# Fitting a nanobody to ribosome hibernation promoting factor

The target is ribosome hibernation promoting factor from Phycisphaerales, possibly a single domain of it, a protein that helps bacteria keep ribosomes dormant. The site spans an N-terminal loop, parts of two helices and nearby strands.

Target sequence: MQIQVNPGDVDHSDAIETFVEEQVTHALRHHAEQVTRVEVHLRDMNGPKSGKDKRCMIEVRLAGHDPIAVEEDATSLYDAITKAAGKLQRAVQRKIERHEAHKSTP

Starting nanobody: EVQLVESGGGLVQPGGSLRLSCAASGYTGTFDMEGWYRQAPGKGREFVAAIIDDGSTPYADSVKGRFTISRDNSKNTVYLQMNSLRAEDTAVYYCAAVIIGDTITDYWGQGTQVTVSS

Structure prediction before any mutation:
Amino acid sequence: MQIQVNPGDVDHSDAIETFVEEQVTHALRHHAEQVTRVEVHLRDMNGPKSGKDKRCMIEVRLAGHDPIAVEEDATSLYDAITKAAGKLQRAVQRKIERHEAHKSTP
Amino acid sequence: EVQLVESGGGLVQPGGSLRLSCAASGYTGTFDMEGWYRQAPGKGREFVAAIIDDGSTPYADSVKGRFTISRDNSKNTVYLQMNSLRAEDTAVYYCAAVIIGDTITDYWGQGTQVTVSS
């Protein structure tokens, strides 16, 4: 599983990137063999008018399925990452379950 | 100037325990994150555990149930209690602190060696 972290307009931080890698790896742990690529995009929106000015977007490519993308906005970058990873876990699980439920032949 | 000083590393047998400490100086505010990372020989650095400014304490899967992170605000010190140690826990352990303001600044300690060997 290849995870690429793109800090975007967020400053580079080895601590944050390593944390992102752990969160994504955990979220995808039950489907790791099906995951071919993960891209993570972080953004600091610098909006003084918005309390949720940090964004984490995660795109996952799955063998045999269309790609999945999730995003979360939050006031903390760590919270955006954690919530996006949780959303990713649920989205991947649901996509795989629906595909298996639609199989009508043995 | 922010400085992080780790202590508490050493040699321990499998199943044993160690307590790491990370004392911070030169900063009186709250870090957005304080935590522990580790790097085994020939491997990349990996996340171990952290305290986030919202009070949450994420752990890596490999250490859940064995390691506990805590903080003493009066001493500006973060602790990692490591129990049920295994050979795969052998690494240099680094304390890290992150401040997120107009820019993001990472602070790292110099590392403390933990060796788990019979």
């Amino acid at each position: 599983m290849q995870i690429q972290v793109n800090p975007g307009d967020v400053d580079h931080s080895d601590a944050i990137e390593t944390f992102v890698e752990e969160q994504v790896t955990h979220a995808l742990r039950h489907h790791a063999e099906q995951v071919t690529r993960v891209e993570v995009h972080l953004r600091d929106m610098n909006g003084p008018k918005s309390g949720k000015d940090k964004r984490c977007m995660i795109e996952v490519r799955l063998a045999g399925h269309d790609p999945i993308a999730v995003e979360e906005d939050a006031t903390s970058l760590y919270d955006a990452i954690t919530k996006a990873a949780g959303k990713l876990q649920r989205a991947v699980q649901r996509k795989i379950e629906r595909h298996e439920a639609h199989k009508s032949t043995p | 100037e922010v400085q992080l000083v780790e202590s508490g590393g050493g040699l321990v047998q499998p199943g044993g325990s160690l307590r790491l400490s990370c004392a911070a100086s030169g900063y009186t505010g709250t870090f957005d994150m304080e935590g522990w990372y580790r790097q085994a020989p020939g491997k990349g650095r990996e996340f171990v555990a952290a305290i986030i400014d919202d009070g949450s304490t994420p752990y890596a899967d490999s250490v859940k149930g064995r390691f506990t992170i805590s903080r003493d605000n009066s001493k500006n010190t973060v602790y990692l209690q490591m129990n049920s140690l295994r050979a795969e826990d052998t690494a240099v352990y680094y304390c890290a602190a992150v401040i997120i303001g107009d820019t993001i600044t990472d602070y790292w300690g110099q590392g403390t060696q933990v060796t788990v060997s019979s």

All structures and binding changes here are computational predictions, not observations. Numbering runs sequentially along each chain rather than following an antibody scheme. Substitutions are always in the nanobody, and the residues they contact belong to the target. Each candidate is made from, and compared with, the best design so far, called the parent.

## 1. Thr103 to Lys, Asp106 to Arg

Problem: In CDR3, Thr103 touches target Asp11, while Asp106 hydrogen-bonds to Ser13 and the backbone of Asp14 and Ala15. True or false: these substitutions are predicted to favor binding.

Solution: False; they strongly disfavor it, and no reliable pose emerges. Aspartate suits the backbone NH groups exposed where a helix begins, a role arginine probably cannot fill, though either substitution could be responsible.

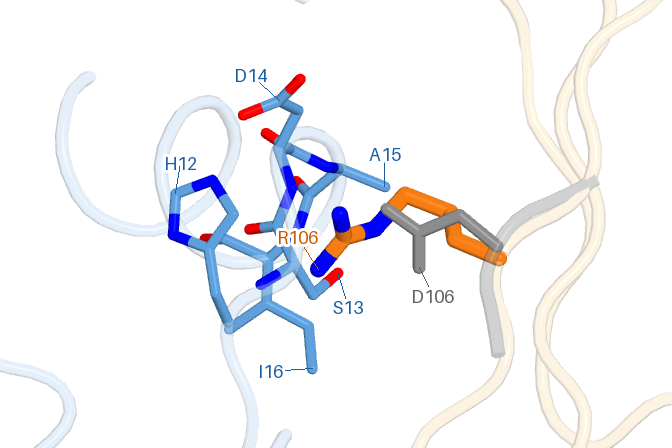
Asp106 to Arg, overlaid on the parent's pose near target Ser13, Asp14 and Ala15, with the old side chain gray, the new one orange and target residues blue. The close-ups each come from a single predicted structure, whose polar contacts are dashed; the description keeps to bonds found in a majority of the models.

## 2. Pro58 to Phe, Ile104 to Trp

Problem: CDR2's Pro58 rests against target Phe19. CDR3's Ile104 meets Val10, Asp11 and Ile16, with a backbone hydrogen bond to Asp11. Is this candidate a stronger predicted binder?

Solution: Yes, stronger. Phe58 reaches Phe19, Tyr78 and Asp79, while Trp104 contacts Asp11, Ser13, Ile16, Leu42 and Leu77. The rings plausibly bury more hydrophobic surface, though their contributions cannot be separated. Both carry forward.

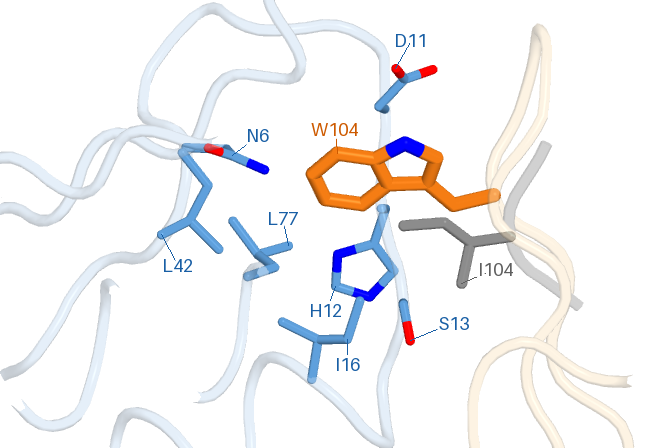
Ile104 to Trp, with target Asp11, Ile16, Leu42 and Leu77.

## 3. Ile52 to Met, Val98 to Phe

Problem: CDR2's Ile52 lies against target Tyr78, and CDR3's Val98 against Ile16. Might these substitutions weaken predicted binding?

Solution: Yes, greatly, and the complex cannot be placed with confidence. Phenylalanine may crowd position 98, or methionine may fit Tyr78 poorly.

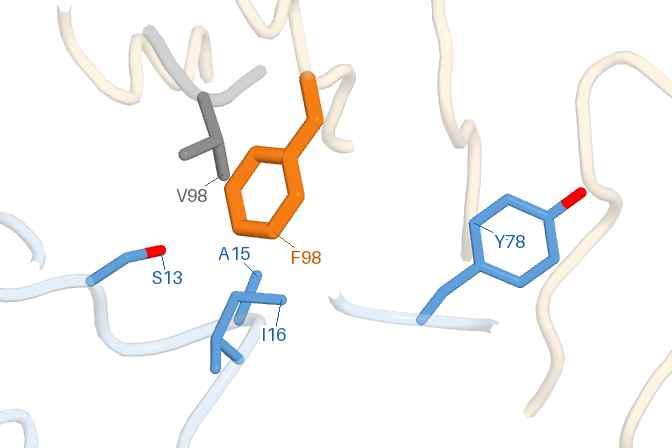
Val98 to Phe, with target Ser13, Ile16 and Tyr78.

## 4. Val98 to Gln

Problem: Val98 offers only a nonpolar contact with target Ile16. True or false: glutamine here is predicted to favor binding.

Solution: True. Gln98 keeps the Ile16 contact and adds hydrogen bonds to Ser13 and Tyr78. Its amide appears to link the target's loop and helix through their hydroxyl groups. This candidate becomes the parent.

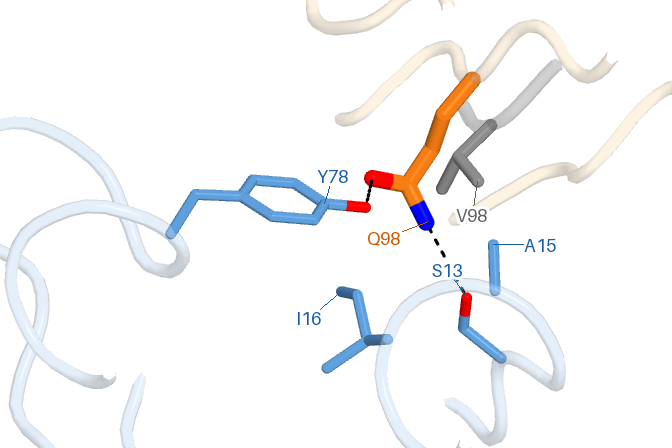
Val98 to Gln, with target Ser13, Ile16 and Tyr78.

## 5. Ile52 to Val, Asp106 to Lys

Problem: Ile52 touches target Tyr78, and Asp106 bonds to Ser13 and the Asp14–Ala15 backbone. Does the model make this candidate a stronger binder?

Solution: No, a far weaker one, with no dependable pose. Lysine cannot accept those hydrogen bonds, and the shorter valine may also loosen the fit against Tyr78.

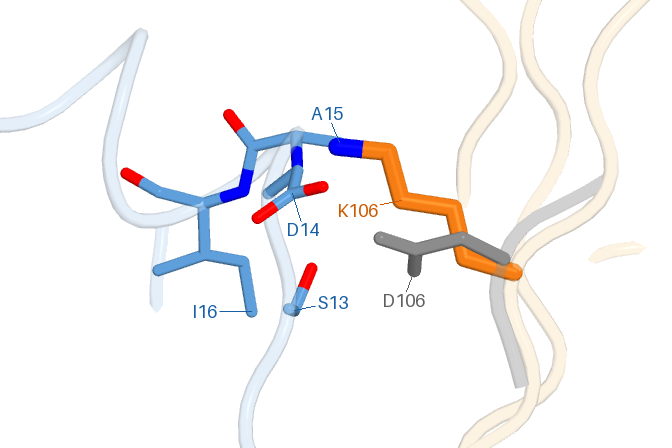
Asp106 to Lys, overlaid on the parent's pose near target Ser13, Asp14 and Ala15.

## 6. Asp106 to Asn

Problem: Asparagine is a neutral near-match in shape for Asp106, which sits against target Ser13 to Ala15. Would it be expected to weaken binding?

Solution: Yes, sharply, leaving the pose uncertain. Since nothing else changes, the carboxylate itself seems necessary: it offers two accepting oxygens and a negative charge suited to the start of a helix.

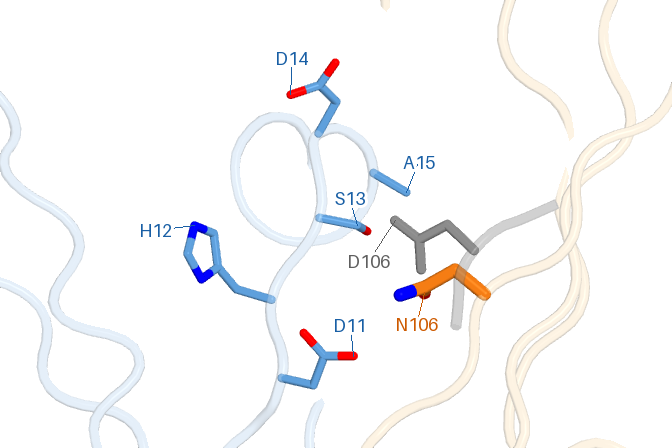
Asp106 to Asn, with target Ser13, Asp14 and Ala15.

## 7. Ile100 to Met, Asp106 to Tyr

Problem: CDR3's Ile100 only grazes target Asp44, while Asp106 bonds to the Ser13–Ala15 stretch. True or false: this pair favors binding in the model.

Solution: False; it heavily disfavors binding. Met100 finds no lasting partner. Tyr106 touches Ala15 and Ile16 and hydrogen-bonds to Tyr78, but the aspartate's bonds disappear, as does Gln98's bond to Ser13. The new contacts apparently cannot replace that network.

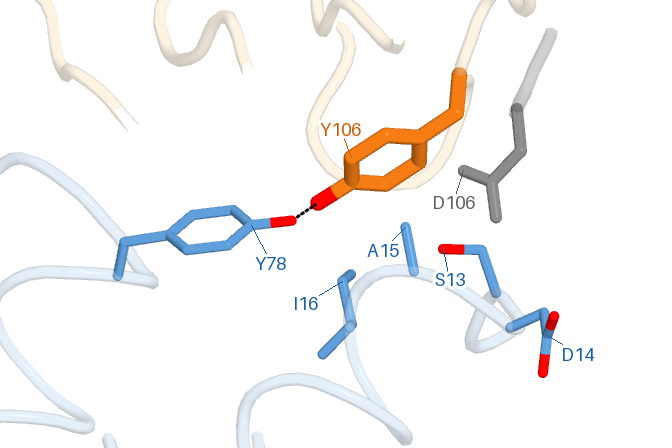
Asp106 to Tyr, with target Ser13, Ala15, Ile16 and Tyr78.

## 8. Asp106 to Ser

Problem: Serine puts a small hydroxyl where Asp106 meets target Ser13, Asp14 and Ala15. Is this a stronger predicted binder?

Solution: No, it is much weaker and lacks a trustworthy pose. As with asparagine, polarity without the carboxylate seems insufficient.

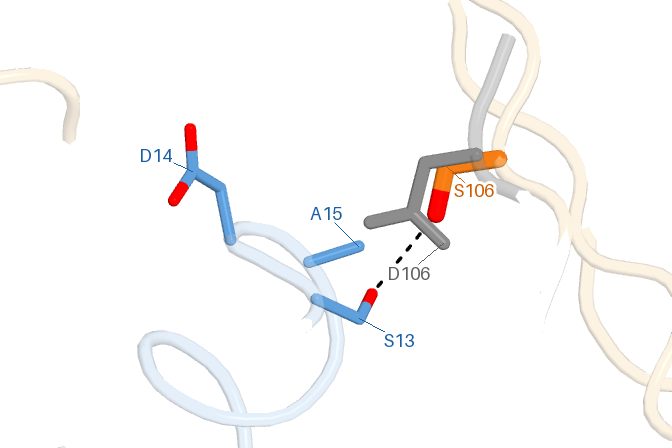
Asp106 to Ser, with target Ser13, Asp14 and Ala15.

## 9. Gln98 to Met

Problem: Gln98 touches target Ile16 and hydrogen-bonds to Ser13 and Tyr78. Could you say whether methionine, of similar length, weakens predicted binding?

Solution: Yes, it does. Met98 nestles against Ala15, Ile16 and Tyr78 but makes neither hydrogen bond, and nanobody Trp104 loses touch with Ile16. The amide probably contributes more than extra nonpolar contact can.

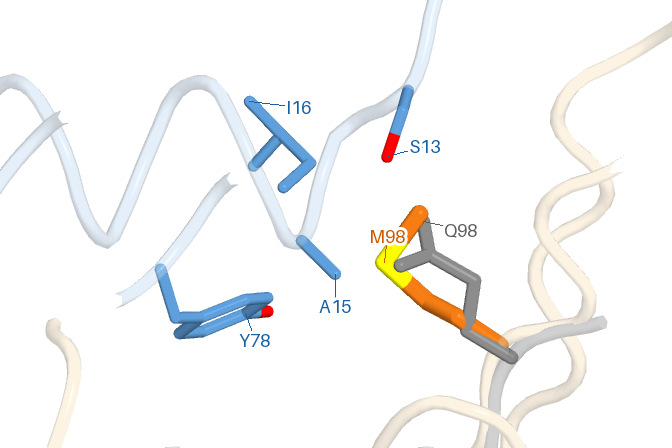
Gln98 to Met, with target Ser13, Ala15, Ile16 and Tyr78.

## 10. Asp102 to Glu, Asp106 to Ser

Problem: CDR3's Asp102 brushes target Asp11, and Asp106 bonds to Ser13 and the adjoining backbone. True or false: together these substitutions are predicted to favor binding.

Solution: False; binding is strongly disfavored and the pose unresolved. Ser106 alone already does this, so we learn only that Glu102 does not rescue it.

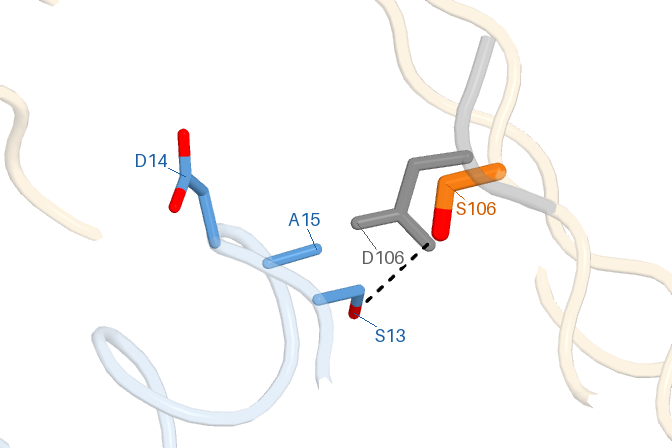
Asp106 to Ser in this candidate, with target Ser13, Asp14 and Ala15.

## 11. Met33 to Glu, Thr103 to Asp

Problem: CDR1's Met33 leans on target Tyr78, while Thr103 lightly touches Asp11. Is the candidate expected to bind more strongly?

Solution: No, far more weakly, with no convincing pose. Either acid could be responsible: one replaces a nonpolar partner of Tyr78, and the other may repel Asp11.

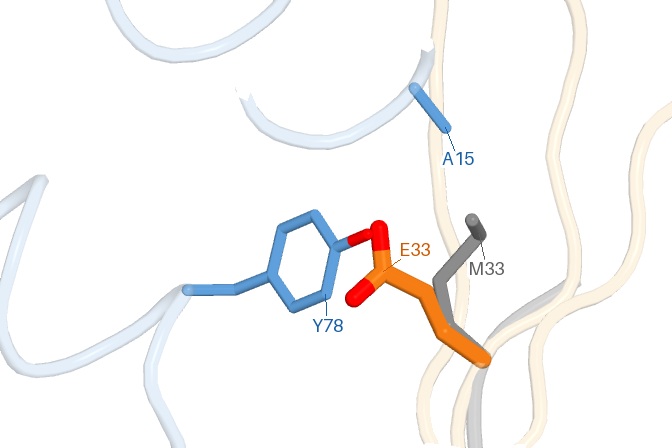
Met33 to Glu, overlaid on the parent's pose near target Ala15 and Tyr78.

## 12. Ile52 to His, Tyr59 to Lys

Problem: Ile52 contacts target Tyr78, and CDR2's Tyr59 skims Glu22 and Gln23. Might this pair make a weaker binder in the model?

Solution: Yes, much weaker, and no pose is well supported. Histidine's polar ring may suit Tyr78 poorly, but the lysine's effect cannot be separated out.

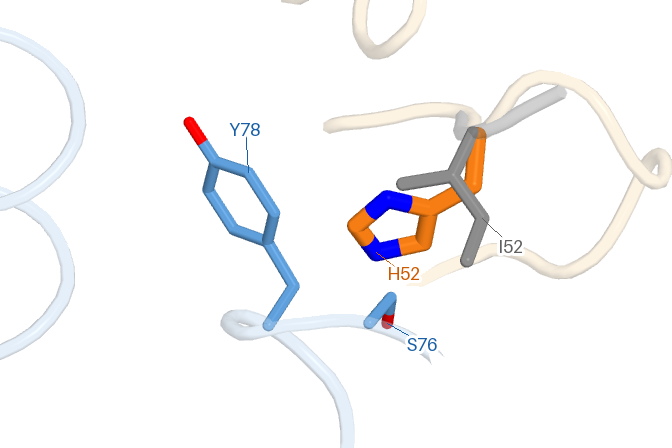
Ile52 to His, overlaid on the parent's pose near target Ser76 and Tyr78.

## 13. Ile52 to Tyr

Problem: Ile52 presents a branched aliphatic side chain to target Tyr78. True or false: an aromatic ring here is predicted to favor binding.

Solution: False; this alone greatly disfavors binding and leaves the placement uncertain. Alongside the earlier substitutions here, it suggests a space closely matched to isoleucine.

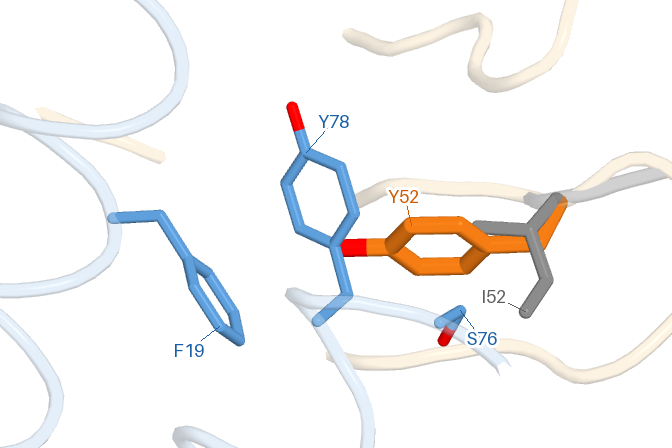
Ile52 to Tyr, overlaid on the parent's pose near target Phe19, Ser76 and Tyr78.

## 14. Ile52 to Glu, Phe58 to Asn

Problem: Ile52 touches target Tyr78, and Phe58 now spans Phe19, Tyr78, Asp79 and Thr82. Is this candidate a stronger computed binder?

Solution: No, it is far weaker, without a credible pose. Both substitutions remove hydrophobic cover from Tyr78, which likely undermines this side of the interface.

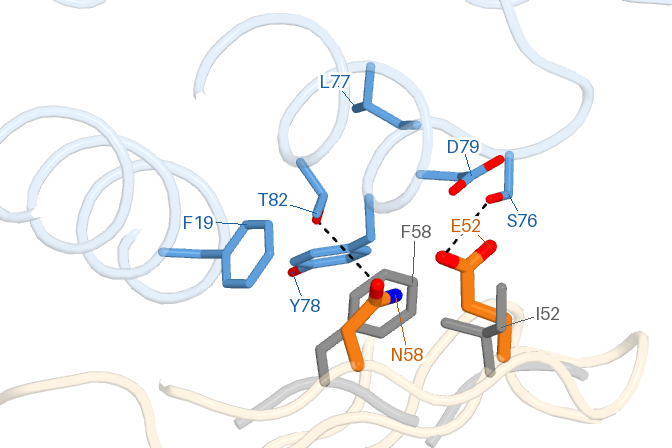
Phe58 to Asn and Ile52 to Glu, with target Phe19, Tyr78, Asp79 and Thr82.

## 15. Trp104 to Tyr

Problem: In the current parent, Trp104 contacts target Val10, Asp11, Ile16 and Leu77, and its backbone bonds to Asp11. Would the smaller ring weaken predicted binding?

Solution: Not weaker; stronger, in fact. Tyr104 retains Asp11, Ile16 and Leu77, and nanobody Gln98 settles against Tyr78. With the Val10 contact and backbone bond gone, the contacts do not clearly explain the gain. Tyr104 carries forward.

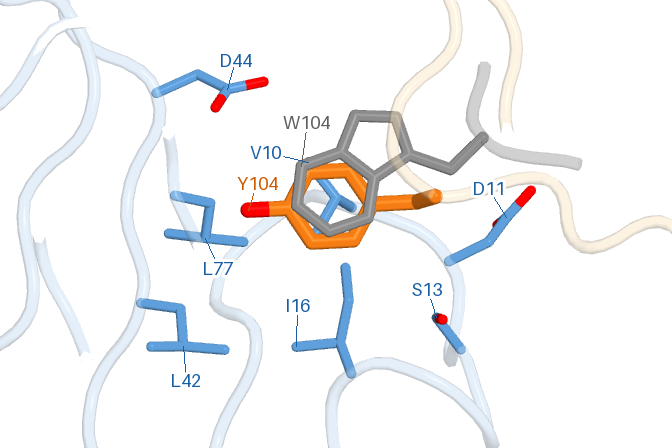
Trp104 to Tyr, with target Val10, Asp11, Ile16 and Leu77.

## 16. Met33 to Val, Thr103 to Asp

Problem: Met33 rests against target Tyr78, and Thr103 now grazes Ile16, Lys54 and Leu77. True or false: the model favors binding with these substitutions.

Solution: False; it strongly disfavors binding and finds no reliable pose. Valine may fall short of Tyr78, or aspartate may be unwelcome beside nonpolar residues. Neither is tested alone.

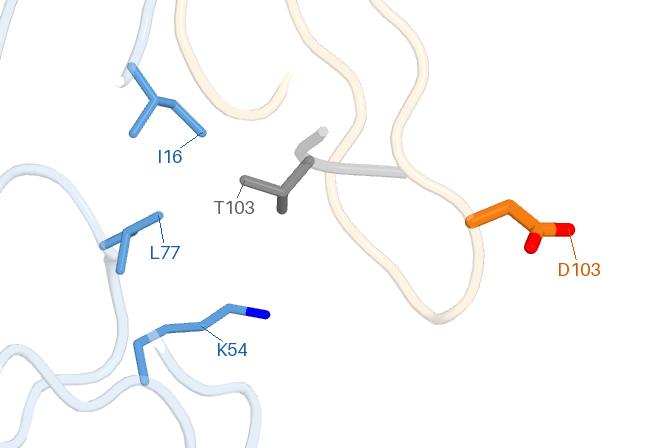
Thr103 to Asp, overlaid on the parent's pose near target Ile16, Lys54 and Leu77.

## 17. Phe58 to Leu

Problem: Phe58 covers target Phe19, Tyr78, Asp79 and Thr82. Does leucine, also hydrophobic, give a stronger predicted binder?

Solution: No, a weaker one. Leu58 keeps Phe19 and Tyr78 but misses Asp79 and Thr82, and nanobody Phe47 loses Thr18. The broader ring seems to bridge the two helices better.

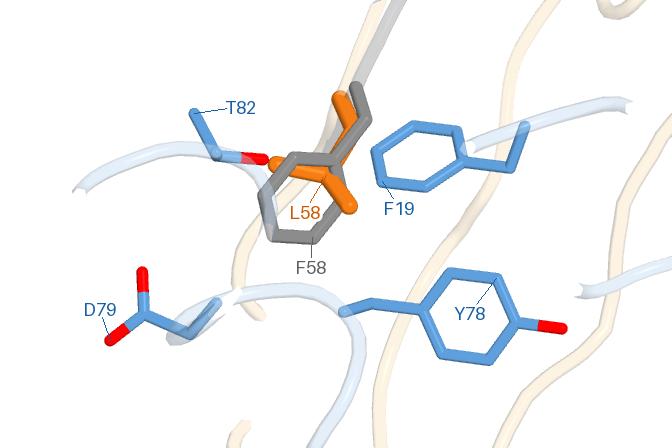
Phe58 to Leu, with target Phe19, Tyr78, Asp79 and Thr82.

## 18. Phe58 to Gly, Gln98 to Val

Problem: Phe58 spans the target patch around Phe19 and Tyr78, while Gln98 touches Ile16 and bonds to Ser13 and Tyr78. Might these substitutions weaken computed binding?

Solution: Yes, by a wide margin. Gly58 makes only a backbone hydrogen bond to Tyr78, and Val98 just brushes Ser13, Ala15 and Ile16. Losing the ring and the amide probably both matter, as the single substitutions suggest.

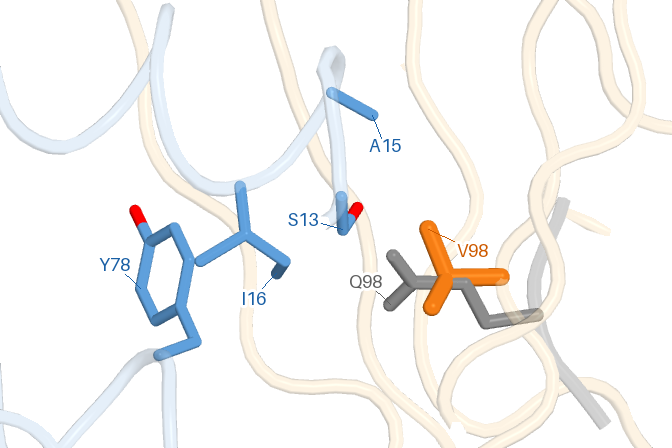
Gln98 to Val, with target Ser13, Ala15, Ile16 and Tyr78.

## 19. Glu34 to Arg, Tyr104 to Trp

Problem: CDR1's Glu34 has no persistent target contact, and Tyr104 meets Asp11, Ile16 and Leu77. True or false: this pair is predicted to favor binding.

Solution: True, and both are kept. Trp104 adds His12 and Leu42, and nanobody Thr103 hydrogen-bonds to Asp44. Arg34 still has no steady partner, yet it is the only difference from candidate 4, which tyrosine had surpassed. Arginine therefore seems to help indirectly, perhaps by shaping the loops or complementing this acidic site.

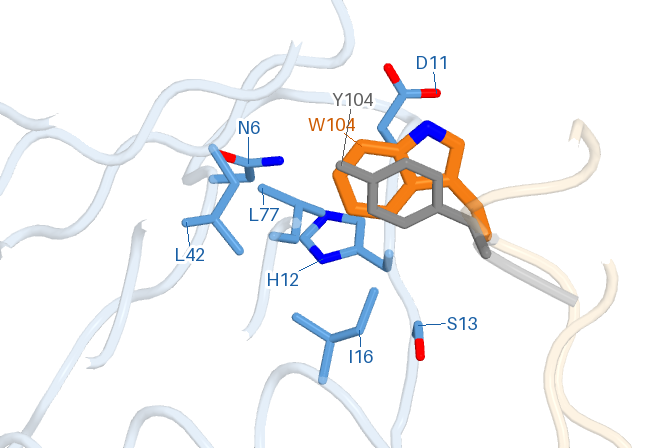
Tyr104 to Trp, with target Asp11, His12, Ile16, Leu42 and Leu77.

## What this target wants

Candidate 19 is the best overall, with a confidently modelled interface and far better predicted binding than the start. It carries Arg34, Phe58, Gln98 and Trp104.

Final nanobody: EVQLVESGGGLVQPGGSLRLSCAASGYTGTFDMRGWYRQAPGKGREFVAAIIDDGSTFYADSVKGRFTISRDNSKNTVYLQMNSLRAEDTAVYYCAAQIIGDTWTDYWGQGTQVTVSS

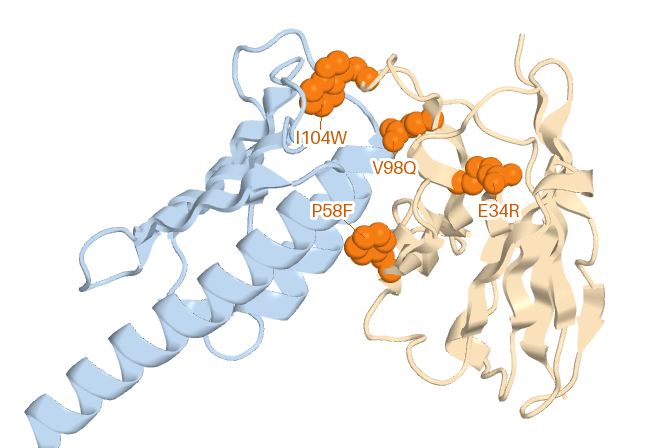
The final complex, with the target pale blue, the nanobody pale orange and side chains that differ from the start as orange spheres.

The predictions favor a polar anchor flanked by hydrophobic contacts. The anchor is nanobody Asp106, whose carboxylate meets target Ser13 and the Asp14–Ala15 backbone. Beside it, the amide of Gln98 links target Ser13 to Tyr78.

Around target Tyr78 and Phe19, they favor Met33, Ile52 and a broad ring at position 58. Toward target Ile16 and Leu77, they favor an aromatic at 104: tyrosine does better with Glu34, while tryptophan with Arg34 is the best combination tried. Framework residues Tyr37, Phe47, Asp61 and Trp108, never varied, line the target helix from Asp14 to His26.

The predictions argue against replacing Asp106, even with asparagine, altering Ile52, shrinking Phe58 or making position 98 nonpolar. Substituting Met33 or charging position 103 also looks risky, though that evidence comes only from paired substitutions.